# Editing a nanobody against a tail assembly chaperone

Target, the tail assembly chaperone: MRGQINLSLSDGKVIPLRFCTWSLKRFCKLQGIGPTQIGDALSGEDALDAIINLVRSAAEYPFYKEGKMPDFKEVDVCDWIDDMGGISSDKFKDIMAALSDSMNSGIEQPQTTSTEDGEVKKN

Starting nanobody (VHH): QVQLQESGGGLVQAGGSLRLSCAAAGRTSGISFMGWFRQAPGKEREFVGTMFLSLGVAYYADSVKGRFIISRDNAKNTVYLQMNSLKPEDTAVYYCAASSLLLDTEKTAQYWGQGTQVTVSS

A model of the two together, with the target as the first chain:
Amino acid sequence: MRGQINLSLSDGKVIPLRFCTWSLKRFCKLQGIGPTQIGDALSGEDALDAIINLVRSAAEYPFYKEGKMPDFKEVDVCDWIDDMGGISSDKFKDIMAALSDSMNSGIEQPQTTSTEDGEVKKN
Amino acid sequence: QVQLQESGGGLVQAGGSLRLSCAAAGRTSGISFMGWFRQAPGKEREFVGTMFLSLGVAYYADSVKGRFIISRDNAKNTVYLQMNSLKPEDTAVYYCAASSLLLDTEKTAQYWGQGTQVTVSS
């Protein structure tokens, strides 16, 4: 749920994206950075590479979880971004929202030990 | 630490235009988004628009699309909100905000300005 978003392409294909600890670790490897540098990557000269690698790593997660190699290349990720209308599209903004949601509360969120309600963890 | 300073608010007639500025100071490295929220009396603060600074791409709330334009001055670490075709419903305190990630909800903002009042008279 958190950090999960499906990318619906114009041909009907659906690309599941998962922003999680694994995909952020993978992103850092692809980008050649540490996790404290993620903001710098997005704000710097390599921001386009960074967003491509974020989408790529999130799309790779389901394959690696099943012990498979991804069936797409980096250029395919670029084609998906173009298909949704490019980085200026609302669809792309939704992808960035899923990333932000994952990083603010889902990936390494400290266990909230407050007993305020004790019910389902809702993030 | 990042400090945000808004300016340019005021009173304007319906149909008119106004330009807000937000200057960022301090340690601005790692700030990827700057944007605008607004709060009308008795309402919750709502998203207006945000800019992905490094790529120059802006996103807007539906209520302001086509009327408001976010721009920036790279040399001054300043973003602007050009507000055109103003309506009385645009009356609010406008806040600048900044974040290292997407800035489109109040909770995603890491830094806030103090707000500037915009009043649109009929």
């Amino acid at each position: 749920m958190r950090g999960q978003i499906n990318l619906s392409l114009s041909d009907g294909k659906v690309i599941p994206l998962r922003f999680c600890t694994w995909s952020l670790k993978r992103f850092c490897k692809l980008q050649g950075i540490g996790p404290t540098q993620i903001g710098d990557a997005l704000s710097g000269e390599d921001a386009l590479d960074a967003i491509i690698n974020l989408v790529r790593s999130a799309a790779e997660y389901p394959f690696y979880k099943e012990g498979k190699m991804p069936d797409f290349k980096e250029v395919d990720v670029c084609d998906w971004i173009d298909d949704m209308g490019g980085i200026s599209s609302d669809k792309f903004k939704d992808i960035m929202a899923a990333l932000s949601d994952s990083m603010n509360s889902g990936i390494e969120q400290p266990q909230t030990t407050s007993t305020e309600d004790g019910e389902v963890k809702k993030n | 630490q990042v400090q945000l300073q808004e300016s340019g608010g005021g009173l304007v007639q319906a149909g008119g235009s106004l330009r807000l500025s937000c200057a960022a100071a301090g340690r601005t490295s790692g700030i990827s988004f700057m944007g605008w929220f607004r709060q009308a009396p008795g309402k919750e603060r709502e998203f207006v628009g945000t800019m992905f600074l490094s790529l120059g791409v802006a996103y807007y709330a539906d209520s302001v699309k086509g009327r408001f334009i976010i721009s920036r001055d790279n040399a001054k670490n300043t973003v602007y909100l050009q507000m055109n075709s103003l309506k009385p419903e645009d009356t609010a305190v406008y806040y600048c905000a900044a974040s290292s990630l997407l800035l489109d909800t109040e909770k995603t903002a890491q830094y806030w300005g103090q707000g500037t009042q915009v009043t649109v008279s009929s």

The site was largely helical. The binder's CDR1 and CDR2 loops met target residues from Leu42 to Ile51, and CDR2 also reached the target loop at Ile87 and Ser88. CDR3 lay against the helical stretch carrying target Lys93, Met96, Ser100 and Met103.

All complex structures were predicted, and each effect on binding was computed from them rather than measured. Residues are numbered sequentially along each chain, without an antibody numbering scheme. Each round was built on and compared with the parent, meaning the best design up to then.

## CDR1 and the helical surface

Round 1 made F33Y/L101N in the starting design, where binder Phe33 rested on target Met96 and binder Leu101 on target Ser100 and Met103. Predicted binding was far weaker, and both edits were dropped. The variant had no reliable pose from which to read contacts. Each edit put a polar group beside a methionine and may have spoiled hydrophobic packing, but their effects could not be separated.

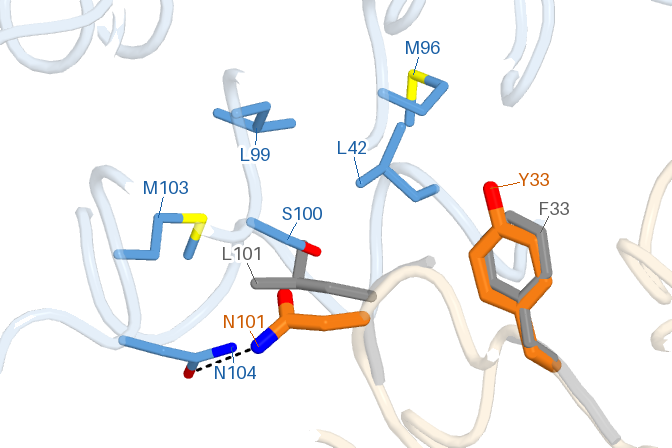
F33Y/L101N near target Met96, Ser100 and Met103, with old side chains in gray, new ones in orange and target residues in blue. In every panel, a dashed line is a polar contact in that particular model; some don't hold up in repeat predictions, and the text doesn't count them.

Round 2 made S32A, at a serine that lay against target Leu42. Predicted binding strengthened, and the variant became the parent. Binder Ala32 kept that contact and added target Ser43. Removing the hydroxyl probably suited the nonpolar leucine, since burying a hydroxyl without a hydrogen-bond partner is costly.

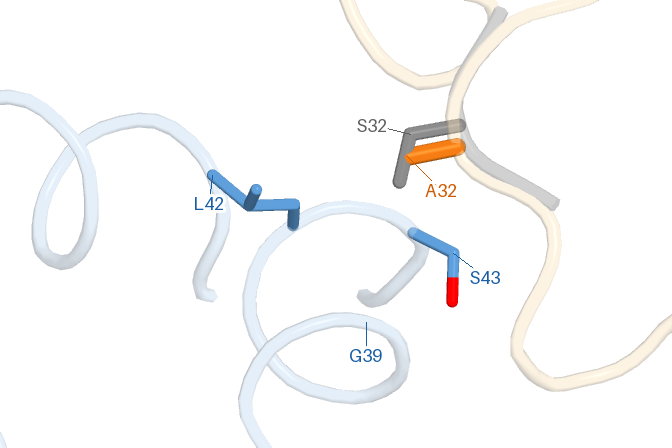
S32A beside target Gly39, Leu42 and Ser43.

## CDR2 and CDR3 across the site

Round 3 combined S29A/L55Y. Binder Ser29 only grazed target Asp40, while Leu55 in CDR2 sat against target Ala47 and Ile87. The pair weakened predicted binding and was set aside. Ala29 stayed marginal, and Tyr55 packed against target Leu48, Ile51 and Ile87, hydrogen-bonding to the Leu48 backbone. Binder Ser54 traded packing on target Ser43 for a hydrogen bond to its backbone, and binder Asp104 lost a salt bridge to target Lys93. The larger ring may have gained its contacts at the expense of the fit elsewhere.

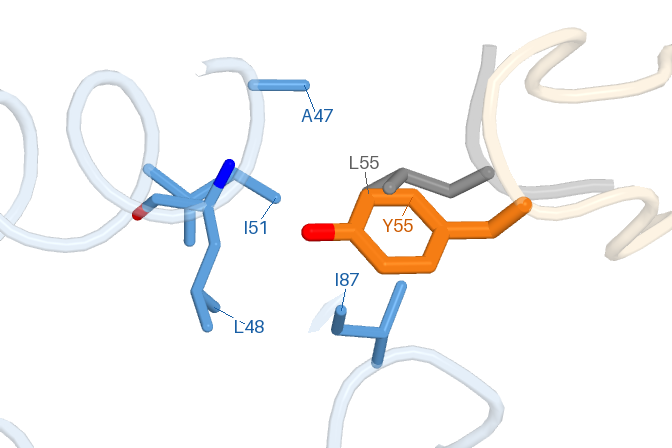
L55Y among target Ala47, Leu48, Ile51 and Ile87.

Round 4 made S54Q/K107R. Binder Ser54 touched target Ser43 and hydrogen-bonded to the Leu42 backbone, while Lys107 in CDR3 brushed target Asn104. Predicted binding was stronger, so both edits were carried forward. Gln54 lay along target Ser43, Gly44 and Ala47 and bonded to the Gly44 backbone. Arg107 formed a salt bridge with target Asp101, though it also approached the like-charged target Arg2, and binder Phe52 picked up target Ala47. Longer reach plausibly helped at either edited position, but neither was tested alone.

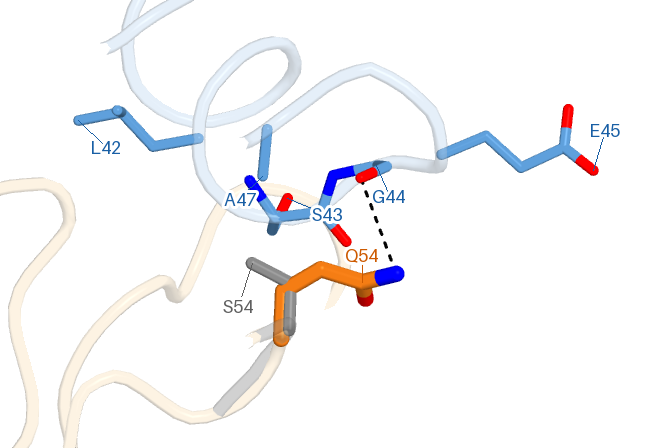
S54Q along target Leu42, Ser43, Gly44 and Ala47.

Round 5 made L101I at the CDR3 leucine contacting target Ser100 and Met103. Predicted binding was essentially unchanged, and the parent kept its leucine. Ile101 held both contacts, although binder Leu102 no longer packed against target Lys93. The position seemed to tolerate different branching in a hydrophobic side chain of the same size.

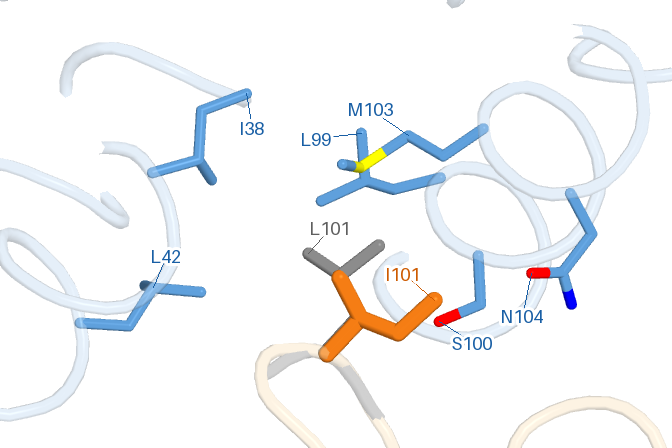
L101I with target Leu99, Ser100 and Met103.

Round 6 made Q54N/R107N, replacing the glutamine along target Ser43, Gly44 and Ala47 and the arginine paired with target Asp101. Weaker predicted binding left the parent in place. Asn54 kept target Ser43 and the hydrogen bond to Gly44 but lost packing on Gly44 and Ala47. Asn107 merely skimmed target Asn104. The shorter side chains apparently gave up useful packing, a useful salt bridge, or both.

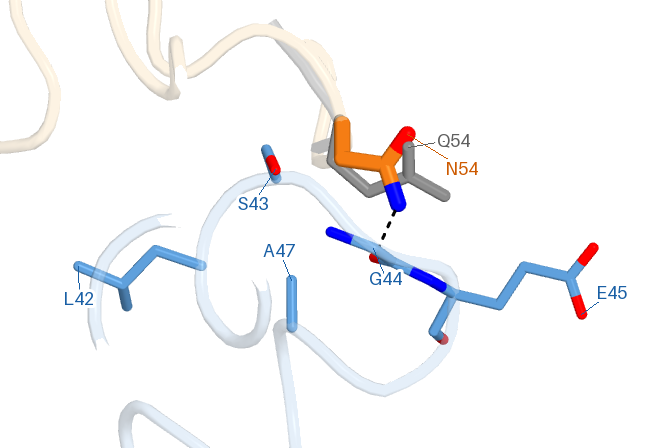
Q54N beside target Ser43, Gly44 and Ala47.

Round 7 paired Y59Q/S100T. Tyr59 in CDR2 hydrogen-bonded to the target Ile87 backbone and leaned on target Ser88 and Lys93, whereas binder Ser100 scarcely reached target Gly39 and Leu42. Predicted binding fell sharply, and neither edit was kept. No dependable complex emerged. Glutamine can hydrogen-bond but lacks tyrosine's broad, rigid ring, a plausible cause, although the threonine may also have contributed.

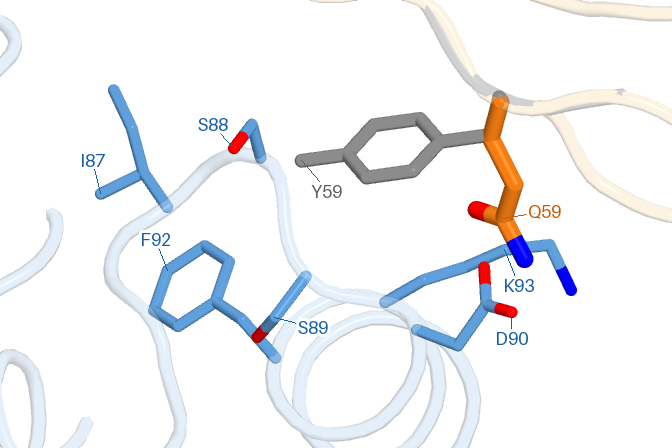
Y59Q near target Ile87, Ser88 and Lys93, with the variant overlaid on the parent's pose.

## The rim and the contacts it surrounds

Round 8 made G30R/S100G. The backbone of Gly30 in CDR1 hydrogen-bonded to target Asp40 and Ser43, and binder Ser100 lightly touched target Gly39 and Leu42. The variant was predicted to bind far more weakly and was discarded. The pose moved, leaving Arg30 just touching target Ser43 and Gly100 just touching target Gly39. Despite new contacts elsewhere, binder Leu101 lost target Ser100, and binder Leu102 lost target Lys93 and Ala97. Removing glycine from one loop and adding it to another may have changed the shapes they favored.

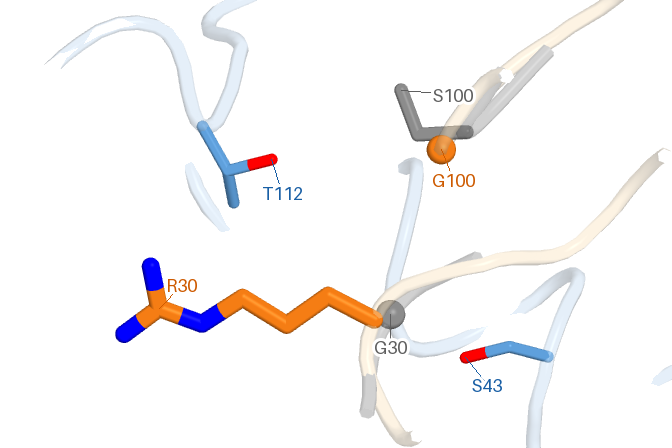
G30R/S100G with target Ser43 and Thr112, the parent overlaid on the variant's pose.

Round 9 made Y59Q/L101T, changing the tyrosine at target Ile87, Ser88 and Lys93 and the leucine at target Ser100 and Met103. Predicted binding was much weaker, and the parent stood. The binder could not be placed with confidence. Smaller, more polar side chains probably removed packing from separate parts of the site at once.

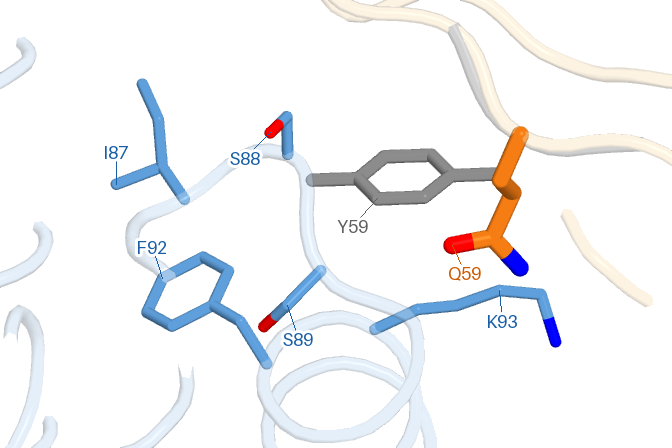
Y59Q beside target Ile87, Ser88 and Lys93, with the variant set on the parent's pose.

Round 10 made S29R/A109N. Binder Ser29 grazed target Asp40, and Ala109 in CDR3 had no consistent partner. This pair gave stronger predicted binding and entered the parent. Arg29 still hardly touched Asp40, but Asn109 hydrogen-bonded to target Asn104, and binder Arg107 gained packing on target Ser100. Binder Gly30 lost its backbone hydrogen bonds, and binder Phe52 lost target Ala47. The new amide bond partner offered the clearest explanation, though longer-range attraction between Arg29 and the target aspartate could not be excluded.

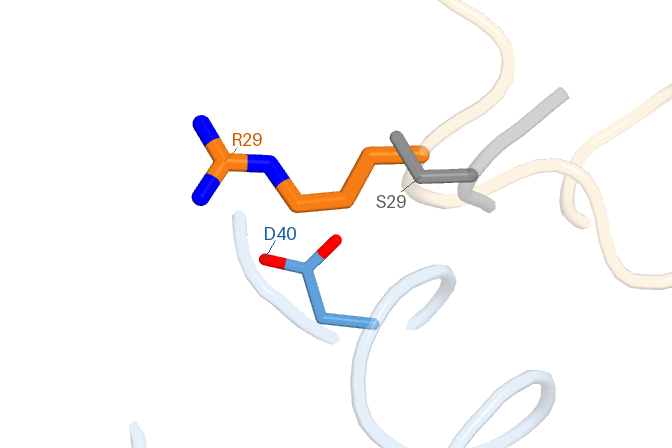
S29R near target Asp40.

Round 11 made Y59W/S100D. Binder Tyr59 still engaged target Ile87, Ser88 and Lys93, and binder Ser100 remained at the fringe of target Gly39 and Leu42. A large loss of predicted binding ruled the pair out. In the altered pose neither new residue held a steady contact, and binder Arg107 lost its salt bridge and its packing on target Ser100 and Asn104. Tryptophan is bulkier and lacks the hydroxyl, so an aromatic ring alone may not have sufficed. A charge near target Leu42 could also have been unfavorable.

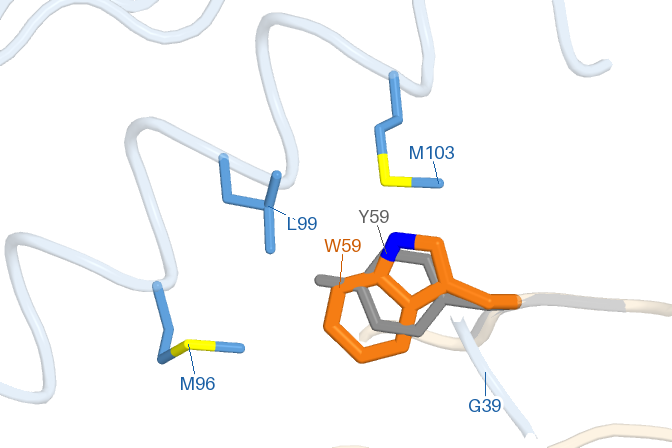
Y59W with target Gly39, Met96, Leu99 and Met103, the parent overlaid on the variant's pose.

## Around the helix from target Lys93 to Met103

Round 12 made D104L at a CDR3 aspartate that by then only brushed target Lys93 and Ala97. Predicted binding became far weaker, so the aspartate stayed. Leu104 packed against target Met96 and Ala97, but the binder shifted: its Tyr59 lost target Ser88, and its Leu101 lost target Leu99 and Ser100. The new hydrophobic contact may have drawn the loop out of a better arrangement. Even a residue with little direct contact could matter greatly.

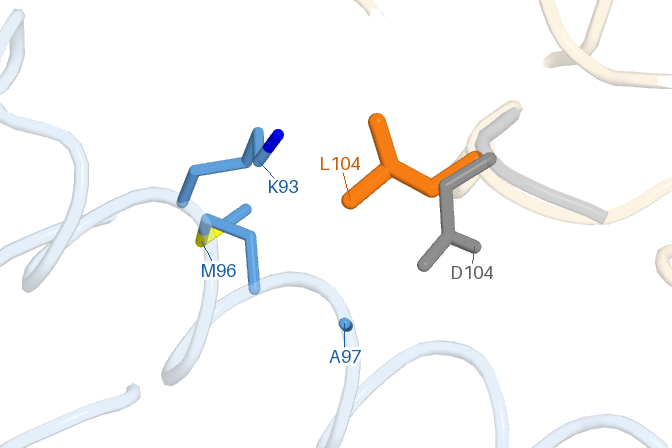
D104L beside target Lys93, Met96 and Ala97.

Round 13 made L101K, where leucine now packed against target Leu99, Ser100 and Met103. This single edit greatly weakened predicted binding and was dropped. The pose changed, and Lys101 kept only Met103 of those partners while hydrogen-bonding to target Asn104. Set beside the tolerated isoleucine, this suggested that the patch needed a nonpolar side chain and that a hydrogen bond was poor compensation.

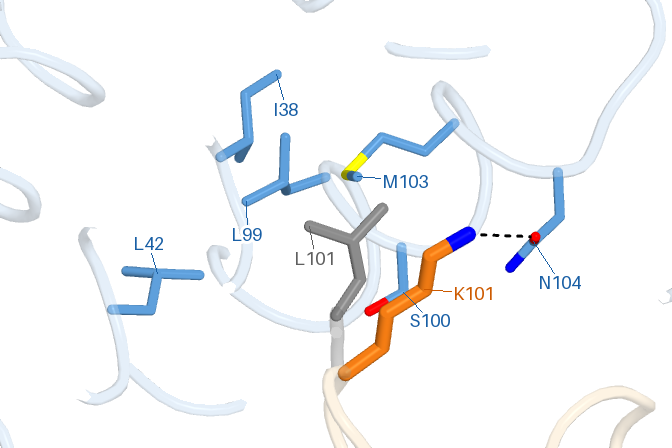
L101K near target Leu99, Ser100, Met103 and Asn104.

Round 14 combined Y59R/D104F, replacing the tyrosine against target Ile87, Ser88 and Lys93 and the aspartate just within reach of target Lys93 and Ala97. Predicted binding dropped steeply, and the parent was retained. There was no trustworthy pose. Arginine might have been repelled by target Lys93, and phenylalanine might have disturbed CDR3 much as leucine had.

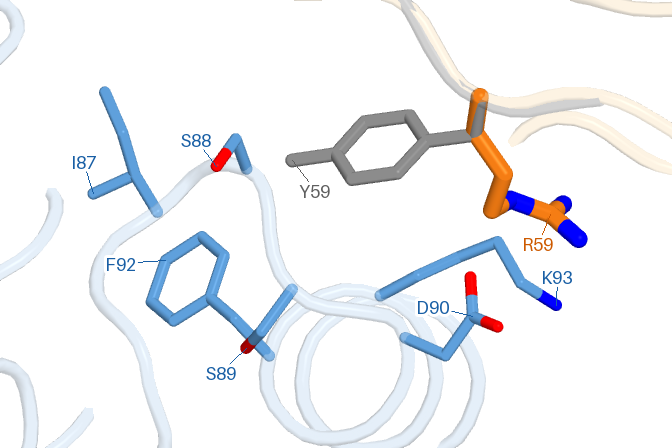
Y59R near target Ile87, Asp90 and Lys93, with the variant overlaid on the parent's pose.

## Loop contacts on either side of the site

Round 15 made G30L/N109L. Binder Gly30 lay loosely by target Gly39, Asp40 and Ser43, and binder Asn109 hydrogen-bonded to target Asn104. Predicted binding was far weaker, and the edits went no further. Leu30 only grazed Asp40, and Leu109 found no stable partner. Some contacts appeared elsewhere, but binder Gln54 lost target Ser43 and binder Leu101 lost target Leu99. Either the missing hydrogen bond or added bulk in CDR1 could have been responsible.

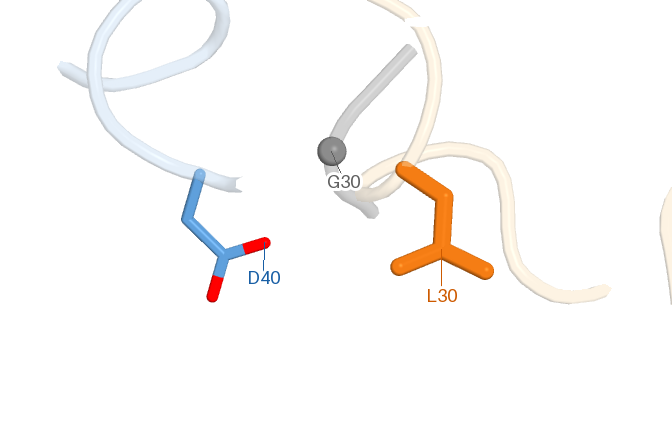
G30L near target Asp40, with the parent overlaid on the variant's pose.

Round 16 made G30I/L102I. Binder Gly30 had the same loose contacts, while binder Leu102 packed against target Lys93, Met96 and Ala97 and bonded through its backbone to target Ser100. The result was much weaker predicted binding, and the parent stayed. The pose shifted, with Ile30 still peripheral and Ile102 keeping all its partners except Ala97. Binder Gln54, Leu55 and Leu101 each lost some packing. Isoleucine branches close to the backbone and may have constrained either loop.

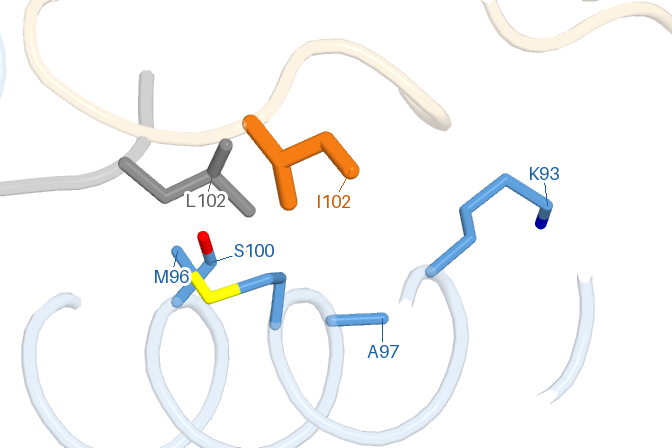
L102I against target Lys93, Met96, Ala97 and Ser100.

Round 17 made Y59S/R107K. Binder Tyr59 held target Ile87, Ser88 and Lys93, and binder Arg107 lay along target Ser100, Asn104 and Ser105 while pairing with Asp101. Predicted binding weakened greatly, and neither edit was adopted. No reliable pose was obtained. Because earlier parents had docked with Lys107, loss of the tyrosine ring seemed the likelier cause.

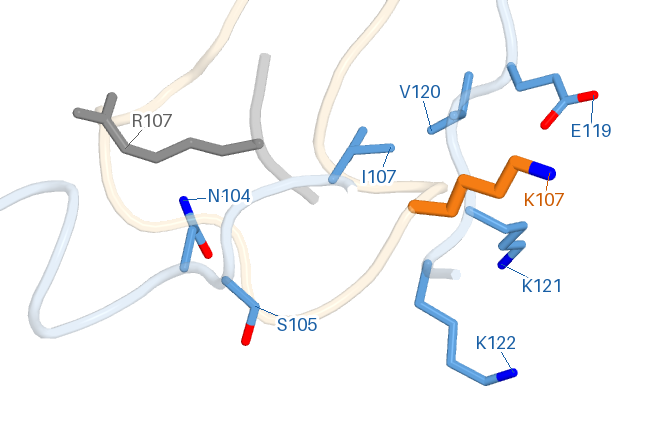
R107K near target Asn104, Ser105 and Ile107, with the variant overlaid on the parent's pose.

## The whole interface

The best design was the parent from round 10, carrying S29R/S32A/S54Q/K107R/A109N. Its interface was modelled with confidence, and its predicted binding was far stronger than that of the starting nanobody.

Final sequence: QVQLQESGGGLVQAGGSLRLSCAAAGRTRGIAFMGWFRQAPGKEREFVGTMFLQLGVAYYADSVKGRFIISRDNAKNTVYLQMNSLKPEDTAVYYCAASSLLLDTERTNQYWGQGTQVTVSS

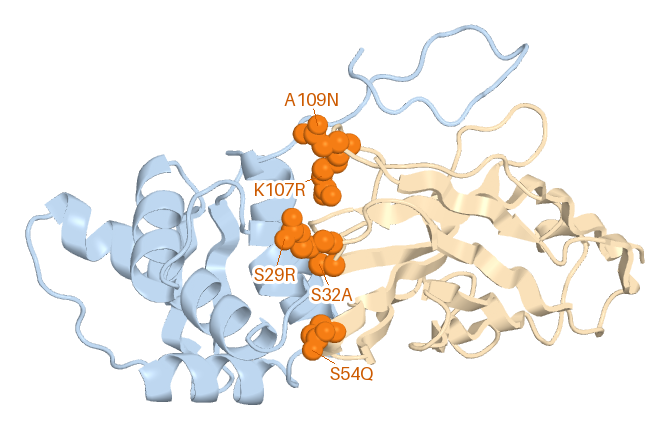
The final complex, with the target in pale blue, the binder in pale orange and side chains that differ from the start as orange spheres.

The predictions favored a hydrophobic center: binder Phe52, Leu55 and Val57 across target Leu42, Ala47, Ile51 and Ile87, and binder Leu101 and Leu102 along the helix bearing target Met96 and Met103. Position 101 accepted leucine or isoleucine, and alanine outdid serine at position 32. Tyrosine appeared preferred at binder position 59, where it combined packing with a hydrogen bond to the target backbone, although every replacement came with a second edit.

Around that center, the predictions favored polar side chains able to reach a partner: binder Gln54 to the target Gly44 backbone, Arg107 to target Asp101, and Asn109 to target Asn104. Each arrived in a paired edit, so its individual share remained uncertain. Among unedited residues, binder Lys65 paired with target Asp90, and binder Glu106 and Thr108 made backbone hydrogen bonds with target Ile107 and Ser105, respectively.

The clearest things to avoid in the binder were lysine at position 101 and leucine in place of Asp104. Paired edits also argued against small polar residues at 101, bulky ones at Gly30, and replacing Tyr59 or Ser100. Overall, the predictions favored adding contacts at the edges while leaving the central packing and the pose intact.